Researcher: The target is the probable chemoreceptor glutamine deamidase CheD from Hyphomicrobiales.

Target sequence: MFENMARVSVVQRSHYVTSDDKTVLSAVLGSCVAVCAFDETMGIGGMNHMLLPDAREGSQSANSKLYGANLMELLLNELYKKGARRQYLQFKLFGGGKLANNGFDAGERNIEFITEFVKNEKLNVVSSSLGGKSGRRIEFHPVSGRSRQKLLIDKPIETIAPVQTEVIPETGTMELF

Starting minibinder: QFFFDGLSPAEKTILRRILYRLANDPENSAALRELALEALFELLDELQADEGFIYVGKGDPPDETYIN

Folding the sequences together gives this model.
Amino acid sequence: MFENMARVSVVQRSHYVTSDDKTVLSAVLGSCVAVCAFDETMGIGGMNHMLLPDAREGSQSANSKLYGANLMELLLNELYKKGARRQYLQFKLFGGGKLANNGFDAGERNIEFITEFVKNEKLNVVSSSLGGKSGRRIEFHPVSGRSRQKLLIDKPIETIAPVQTEVIPETGTMELF
Amino acid sequence: QFFFDGLSPAEKTILRRILYRLANDPENSAALRELALEALFELLDELQADEGFIYVGKGDPPDETYIN
């Protein structure tokens, strides 16, 4: 399914929308949430990579919600501009892991925001994989809405790997950004 | 394009250590800490190859908490 497609990385606090059926959107998520949206009828979709701001720089209770709503509006407005229709949009949610005990609960804050947002806006969330203790790589095909994820389990980096002396480039023209 | 392909194993070990420190320093912003975490998971992804993907369909929770 995802073979022979161009990968586009959706970086932190950005979004990407396309109708190109040869494009797969990808993100690596720690505590961030990826919102994948697609209109299968019109053949268009997009992803954002959401991270709410740190509230420590002021005790502002509403700043995170306004920031998150703006990230969602940027994604949705781009989708509408490119021809998606709200009644056909379907959503998949990924991420929000709780990975580091550093005194910040970013994963839970991101999940709480998006859960409330999709409920209040009556968005059609057709699947989700939120929370947990793992990082993840997600790949999302915007035109079809097909998606997959790989859990990235924190294992020791191996330093005794076999020595590779020569590399013959057999593939390697597929994923470019 | 994967930046890490040009690093030796020793350089990756040093980078991993630096990224762990950045991710766990409470004086760093949420954006920097998350960027460091994402870079760490990018290194892990390179080590785990492409197997382990699970397709996620409607109402199909992999092994984490989800919402509908």
């Amino acid at each position: 399914m995802f073979e022979n497609m161009a990968r586009v990385s959706v970086v932190q606090r950005s979004h990407y929308v396309t109708s190109d059926d040869k494009t797969v959107l990808s993100a690596v998520l720690g505590s961030c949430v990826a919102v994948c949206a697609f209109d299968e009828t019109m053949g268009i979709g997009g992803m954002n990579h959401m991270l709410l701001p740190d509230a420590r720089e002021g005790s502002q209770s509403a700043n995170s919600k306004l920031y998150g709503a703006n990230l969602m509006e940027l994604l949705l407005n781009e989708l509408y501009k490119k021809g998606a229709r709200r009644q056909y949009l379907q959503f998949k949610l990924f991420g929000g892991g709780k990975l580091a005990n550093n005194g910040f609960d970013a994963g839970e804050r991101n999940i709480e925001f998006i859960t409330e947002f999709v409920k209040n806006e009556k968005l059609n969330v057709v699947s989700s994989s939120l929370g947990g203790k793992s990082g993840r790589r997600i790949e999302f095909h915007p035109v079809s809405g097909r998606s997959r994820q790989k859990l990235l389990i924190d294992k020791p980096i191996e330093t005794i790997a076999p020595v590779q002396t020569e590399v013959i480039p057999e593939t390697g023209t597929m994923e470019l950004f | 394009q994967f930046f890490f392909d040009g690093l030796s194993p020793a350089e990756k070990t040093i980078l991993r250590r630096i990224l762990y420190r950045l991710a766990n320093d409470p004086e760093n912003s949420a954006a920097l800490r998350e960027l460091a975490l994402e870079a760490l998971f990018e290194l892990l992804d390179e080590l785990q190859a492409d197997e382990g993907f699970i397709y996620v369909g409607k109402g199909d929770p992999p092994d984490e908490t989800y919402i509908n």

Modeller: All the structures and binding effects discussed here are computed, not measured.

Researcher: What does R33->K + Y55->I do to the binder?

Modeller: Predicted affinity is about the same, so the starting design remains the parent sequence, our best so far. In helix 2, K33 still rests against target F104 but loses arginine's salt bridge to target D54. In the loop, I55 only grazes target F2 and R148, where tyrosine packed. Those lost contacts appear dispensable.

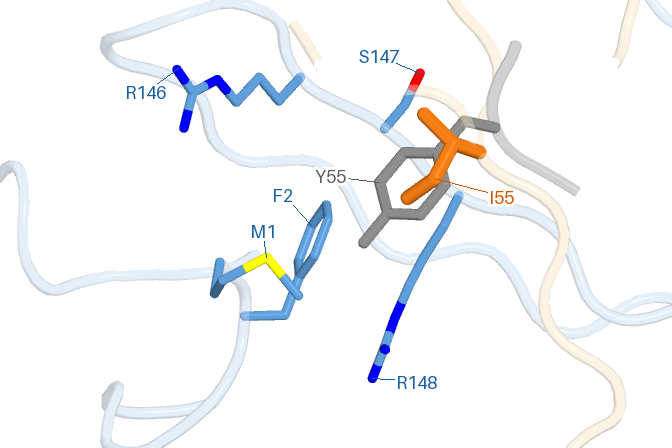
Y55->I, with the old side chain gray, the new one orange, and target residues including F2, R146 and R148 blue. Here and below, any dashes link polar atoms that lie close in one sampled model; some don't hold up in repeat predictions, and the text doesn't count them.

Researcher: And L37->E, in helix 2?

Modeller: This mutant is predicted to bind more tightly and becomes the parent sequence. Leucine had no lasting contact. Glutamate hydrogen-bonds to target S31 and the backbones of S31 and L99, and lies against L99. A carboxylate plausibly suits these polar groups, though the binder also shifts, which may contribute.

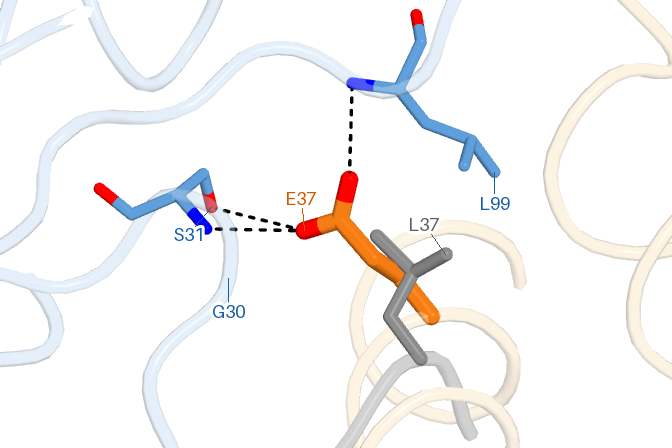
L37->E beside target G30, S31 and L99.

Researcher: What about Y55->F in the loop?

Modeller: Predicted binding is essentially unchanged, and the parent sequence stays. The ring still meets target R148 and also reaches F2 as the binder moves, suggesting that tyrosine's hydroxyl adds little.

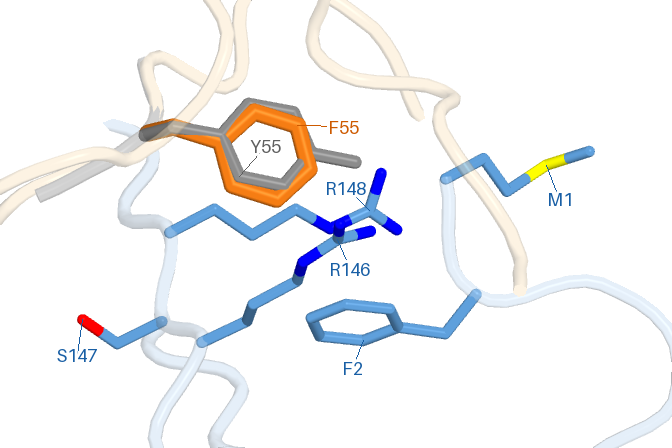
Y55->F near target F2, R146 and R148.

Researcher: How does E34->W + E38->K fare in helix 2?

Modeller: Predicted affinity holds level, so neither is kept. W34 settles against target L51, which glutamate only brushed, while K38 replaces a hydrogen bond to target Q12 with packing. The pose changes and the binder's loop trades one salt bridge for another, so gains and losses may cancel.

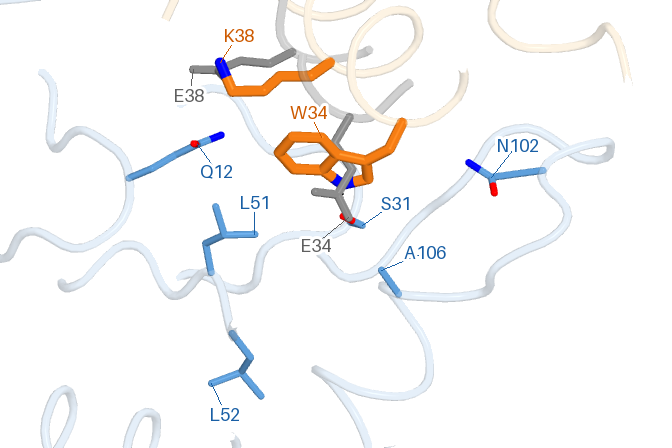
E34->W + E38->K with target Q12, S31 and L51.

Researcher: What happens with A30->L + E51->D?

Modeller: The mutant is predicted to bind about as well as the parent sequence, which stands. In helix 2, L30 touches target D54 and F104 but gives up alanine's contacts with target E57, including a backbone hydrogen bond. In the loop, the shorter D51 loses only a marginal contact with target K150.

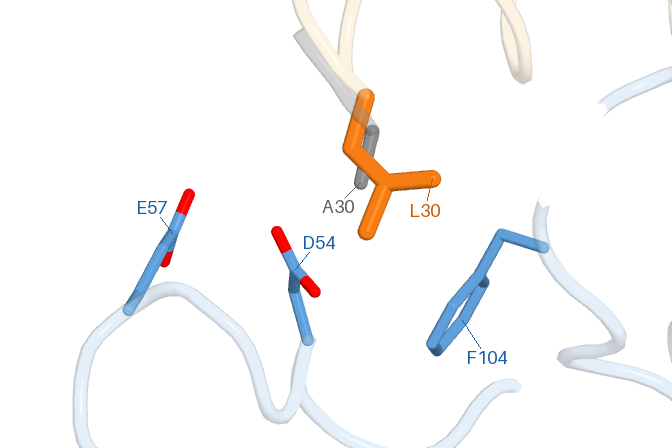
A30->L among target D54, E57 and F104.

Researcher: And the loop substitution T65->Y?

Modeller: There is no appreciable change in predicted affinity, and T65 stays. Neither side chain keeps in contact with the target, so the ring seems to have nothing to engage.

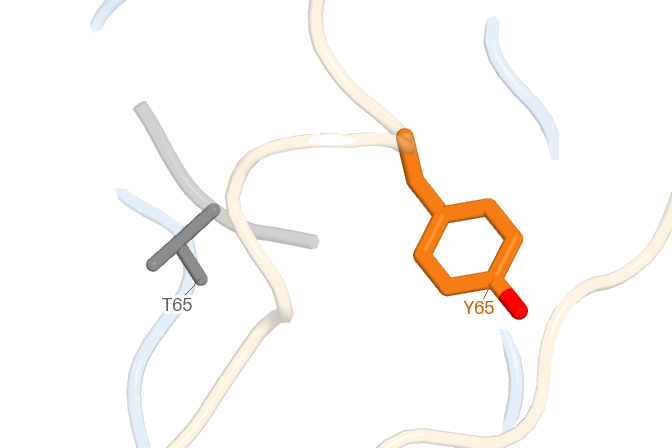
T65->Y, with the old binder overlaid on the new pose and no target residue close enough to draw.

Researcher: What comes of R16->M + D63->F?

Modeller: Predicted affinity falls, and the pair is set aside. In helix 1, R16 formed a salt bridge with target D154, whereas neutral methionine merely skims target I157. Loop residue F63 hardly reaches target S128, and the bridge from binder D60 to target K92 also disappears. Lost charge pairing may be responsible, but neither substitution is isolated.

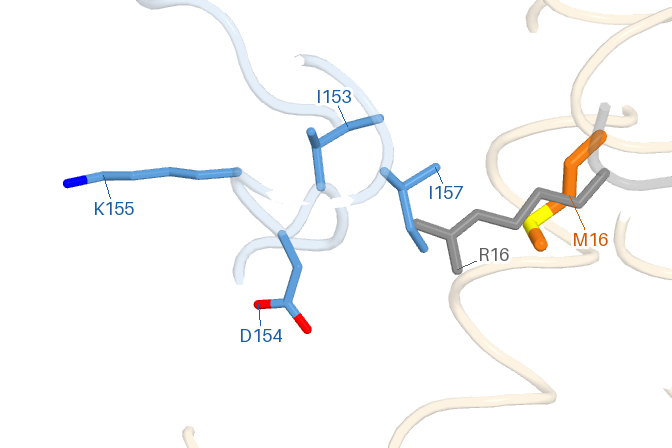
R16->M near target D154, K155 and I157.

Researcher: How about R16->D + E37->L?

Modeller: Predicted binding is about equal, and the parent sequence is retained. D16 loses the bridge to target D154, and L37 keeps its contact with target L99 without glutamate's hydrogen bonds. The binder shifts, gaining hydrogen bonds to target R56 and, through binder E34, the target S31 backbone. These may compensate, so neither R16 nor E37 looks indispensable in every pose.

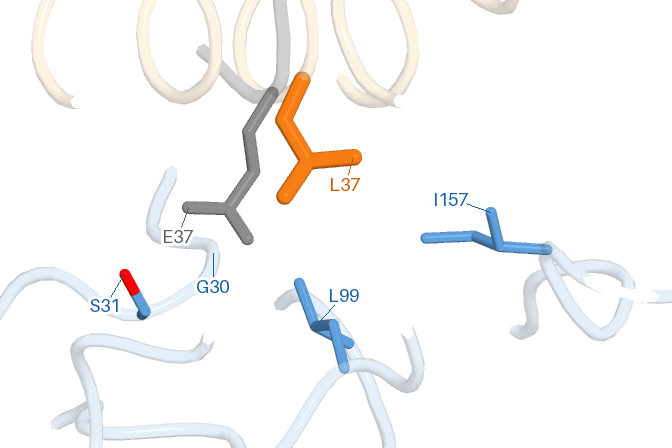
E37->L beside target G30, S31 and L99.

Researcher: What does D45->Y do in helix 2?

Modeller: This mutant is predicted to bind more weakly, so D45 stays. Aspartate formed salt bridges with target R137 and K150. Tyrosine lies against both, and against L152, in a shifted pose. Its bulk apparently cannot replace a negative charge at this basic patch.

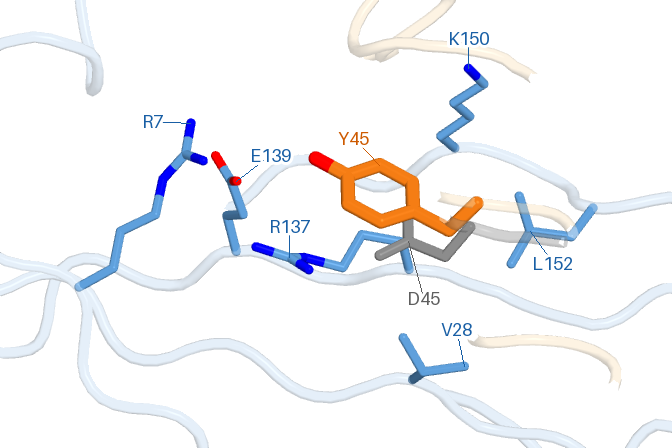
D45->Y with target V28, R137, K150 and L152.

Researcher: And T13->E, in helix 1?

Modeller: Predicted affinity rises, and E13 joins the parent sequence. Threonine made no persistent contact, but the longer glutamate lies along target P156 and I157 and hydrogen-bonds to the I157 backbone. Binder R16 and L47 also gain contacts with target K155 and I157, respectively, which probably helps secure this target loop.

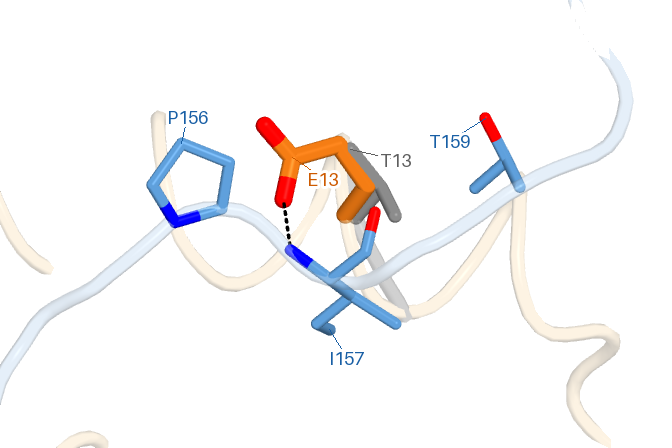
T13->E near target P156, I157 and T159, with the old binder overlaid on the new pose.

Researcher: What is the effect of F41->M + E42->D in helix 2?

Modeller: The mutant is predicted to bind more tightly, and both substitutions carry forward. M41 keeps phenylalanine's contacts with target G30, L99 and L152, exchanging S134 and G135 for L29. The shorter D42 largely withdraws from target V28. Flexible methionine may fit this surface better, but the credit cannot be divided.

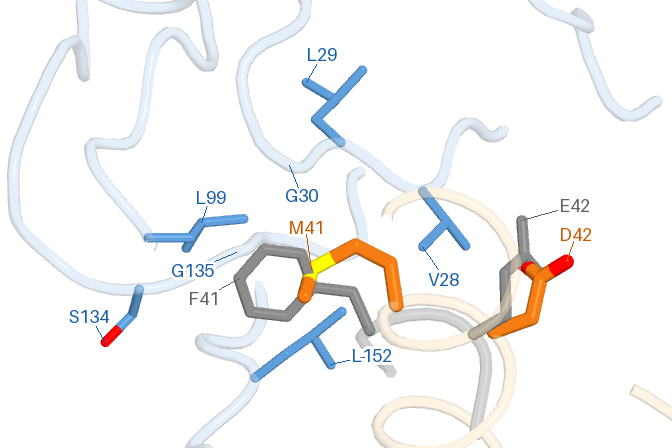
F41->M + E42->D among target V28, L29, G30, L99 and L152.

Researcher: What about Y20->R + A23->M in helix 1?

Modeller: Predicted affinity rises, making this the parent sequence. Both old residues made only glancing contacts. R20 now forms a salt bridge with target D154, while M23 reaches target L99 and A100 and hydrogen-bonds through its backbone to N102. Charge pairing and added nonpolar contact could each contribute.

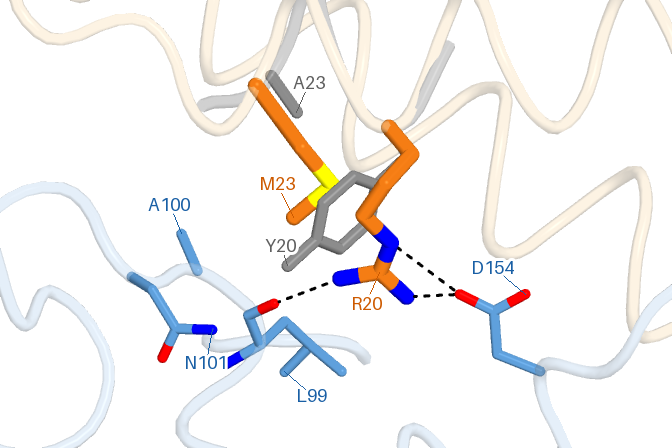
Y20->R + A23->M with target L99, A100, N101 and D154.

Researcher: How does L44->Y + G52->P compare?

Modeller: It is predicted to bind more tightly, and both are kept. In helix 2, Y44 retains leucine's contacts with target I153 and D154, loses L152, and adds a hydrogen bond to D154. P52 scarcely touches target K150 but might stiffen the binder's loop. Either could explain the gain, which comes even though binder D45 loses its bridge to target K150.

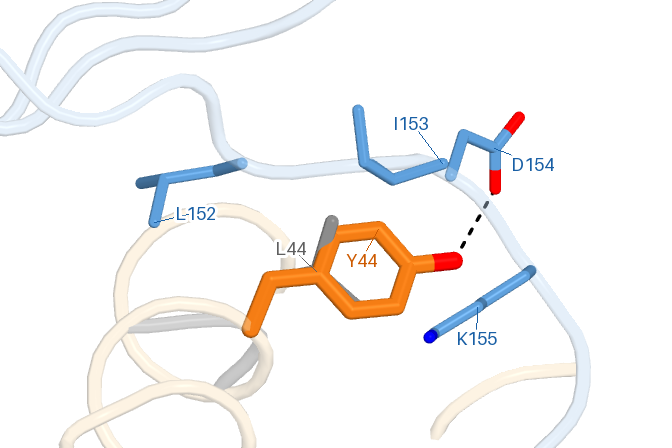
L44->Y beside target L152, I153, D154 and K155.

Researcher: And F53->W in the loop?

Modeller: Predicted affinity barely moves, so F53 remains. Both rings lie against target R137, E139, R148, Q149 and K150. The larger one finds no new partner, suggesting that phenylalanine already covers these strands adequately.

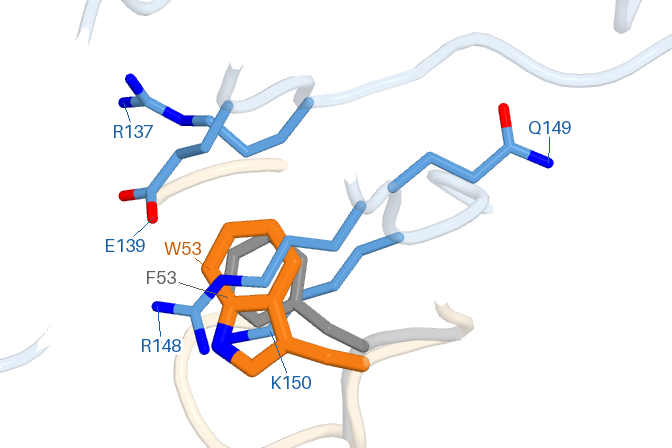
F53->W with target R137, E139, R148, Q149 and K150.

Researcher: What follows from N24->T + D45->Y?

Modeller: The mutant is predicted to bind more weakly and is dropped. In helix 1, T24 still touches target A100 but exchanges a hydrogen bond with N101 for one with N102. Y45 loses the salt bridge to target R137, and the shifted binder also loses R16's bridge to target D154. D45->Y was unfavorable alone, so it is the likelier cause.

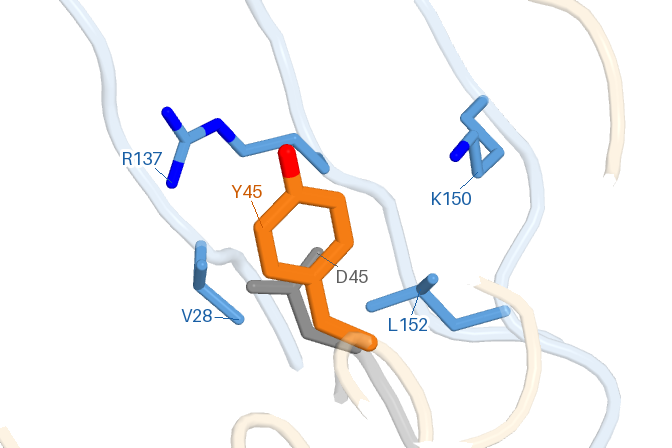
D45->Y near target V28, R137, K150 and L152.

Researcher: What about the loop pair V56->F + N68->E?

Modeller: Predicted binding is much the same, and neither is adopted. F56 preserves valine's backbone hydrogen bonds to target K92 and S147 and its contacts with F94, R148 and Q149, adding packing against S147. E68 gains a salt bridge to target R136. The contacts do not explain why these additions bring no benefit.

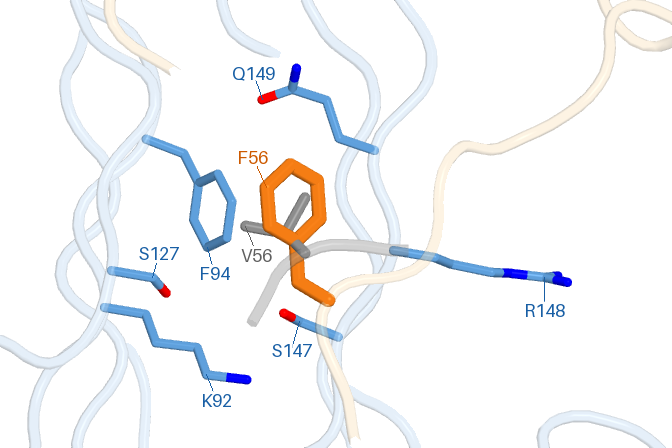
V56->F among target K92, F94, S147, R148 and Q149.

Researcher: How does R16->M + D45->W fare?

Modeller: Predicted affinity falls, leaving the parent sequence in place. M16 loses arginine's bridge to target D154 and its contacts with K155 through I157. W45 packs against the target's basic patch but cannot form the salt bridge to R137. This fits the tyrosine results at binder position 45, although either substitution could contribute.

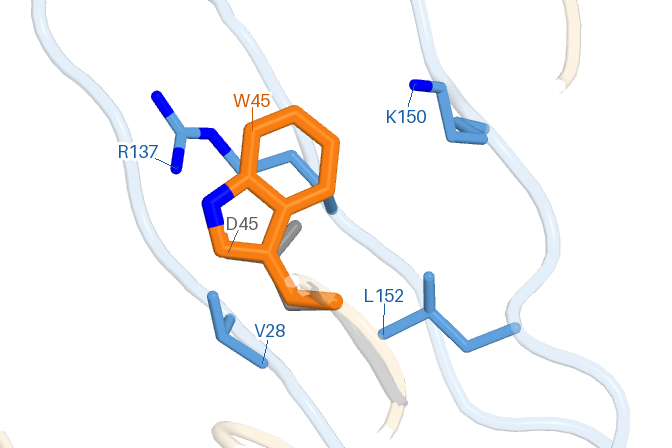
D45->W beside target V28, R137, K150 and L152.

Researcher: And Q1->I, at the binder's N-terminus?

Modeller: Predicted affinity is effectively unchanged, so Q1 stays. Glutamine brushed target S9, V28 and R137, while isoleucine rests on V11. A small contact from a chain end may be worth little.

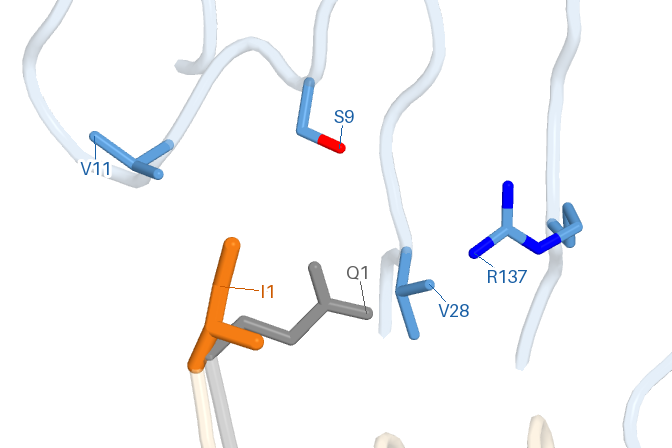
Q1->I near target S9, V11, V28 and R137.

Researcher: Which design is best overall?

Modeller: The one carrying T13->E + Y20->R + A23->M + L37->E + F41->M + E42->D + L44->Y + G52->P. It is predicted to bind far more tightly than the start, and its interface is modelled with confidence.

Final sequence: QFFFDGLSPAEKEILRRILRRLMNDPENSAALRELAEEALMDLYDELQADEPFIYVGKGDPPDETYIN

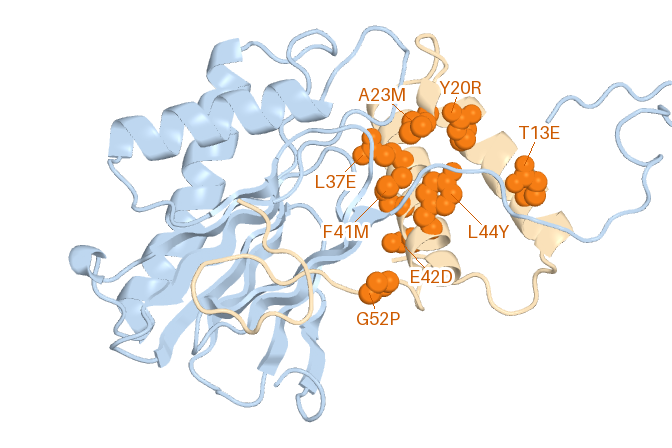
The final complex, with the target pale blue, the binder pale orange and side chains that differ from the start as orange spheres.

Researcher: What does this target want from a binder?

Modeller: The predictions favor glutamates that reach the target's backbone: binder E37 at target S31, and binder E13 at target I157. Each helps as a single substitution, though a shifted pose may make up for losing E37. They also favor a small acidic residue at binder position 45, facing target R137.

Around target D154, the preference is for positive charges and hydrogen-bond donors, supplied by binder R16, R20 and Y44. Around target L99, it is for flexible nonpolar side chains, binder M23 and M41. That evidence comes from paired substitutions, so individual contributions are uncertain, as are those of the accompanying D42 and P52.

The binder's loop covers the target's strands with an aromatic ring at position 53, while binder I54 and V56 pair backbone to backbone with target Q149 and S147. Larger side chains at binder positions 53, 56 and 65 bring no predicted gain in these mutants. The predictions argue most clearly against an aromatic residue in place of binder D45, and more tentatively against methionine in place of R16.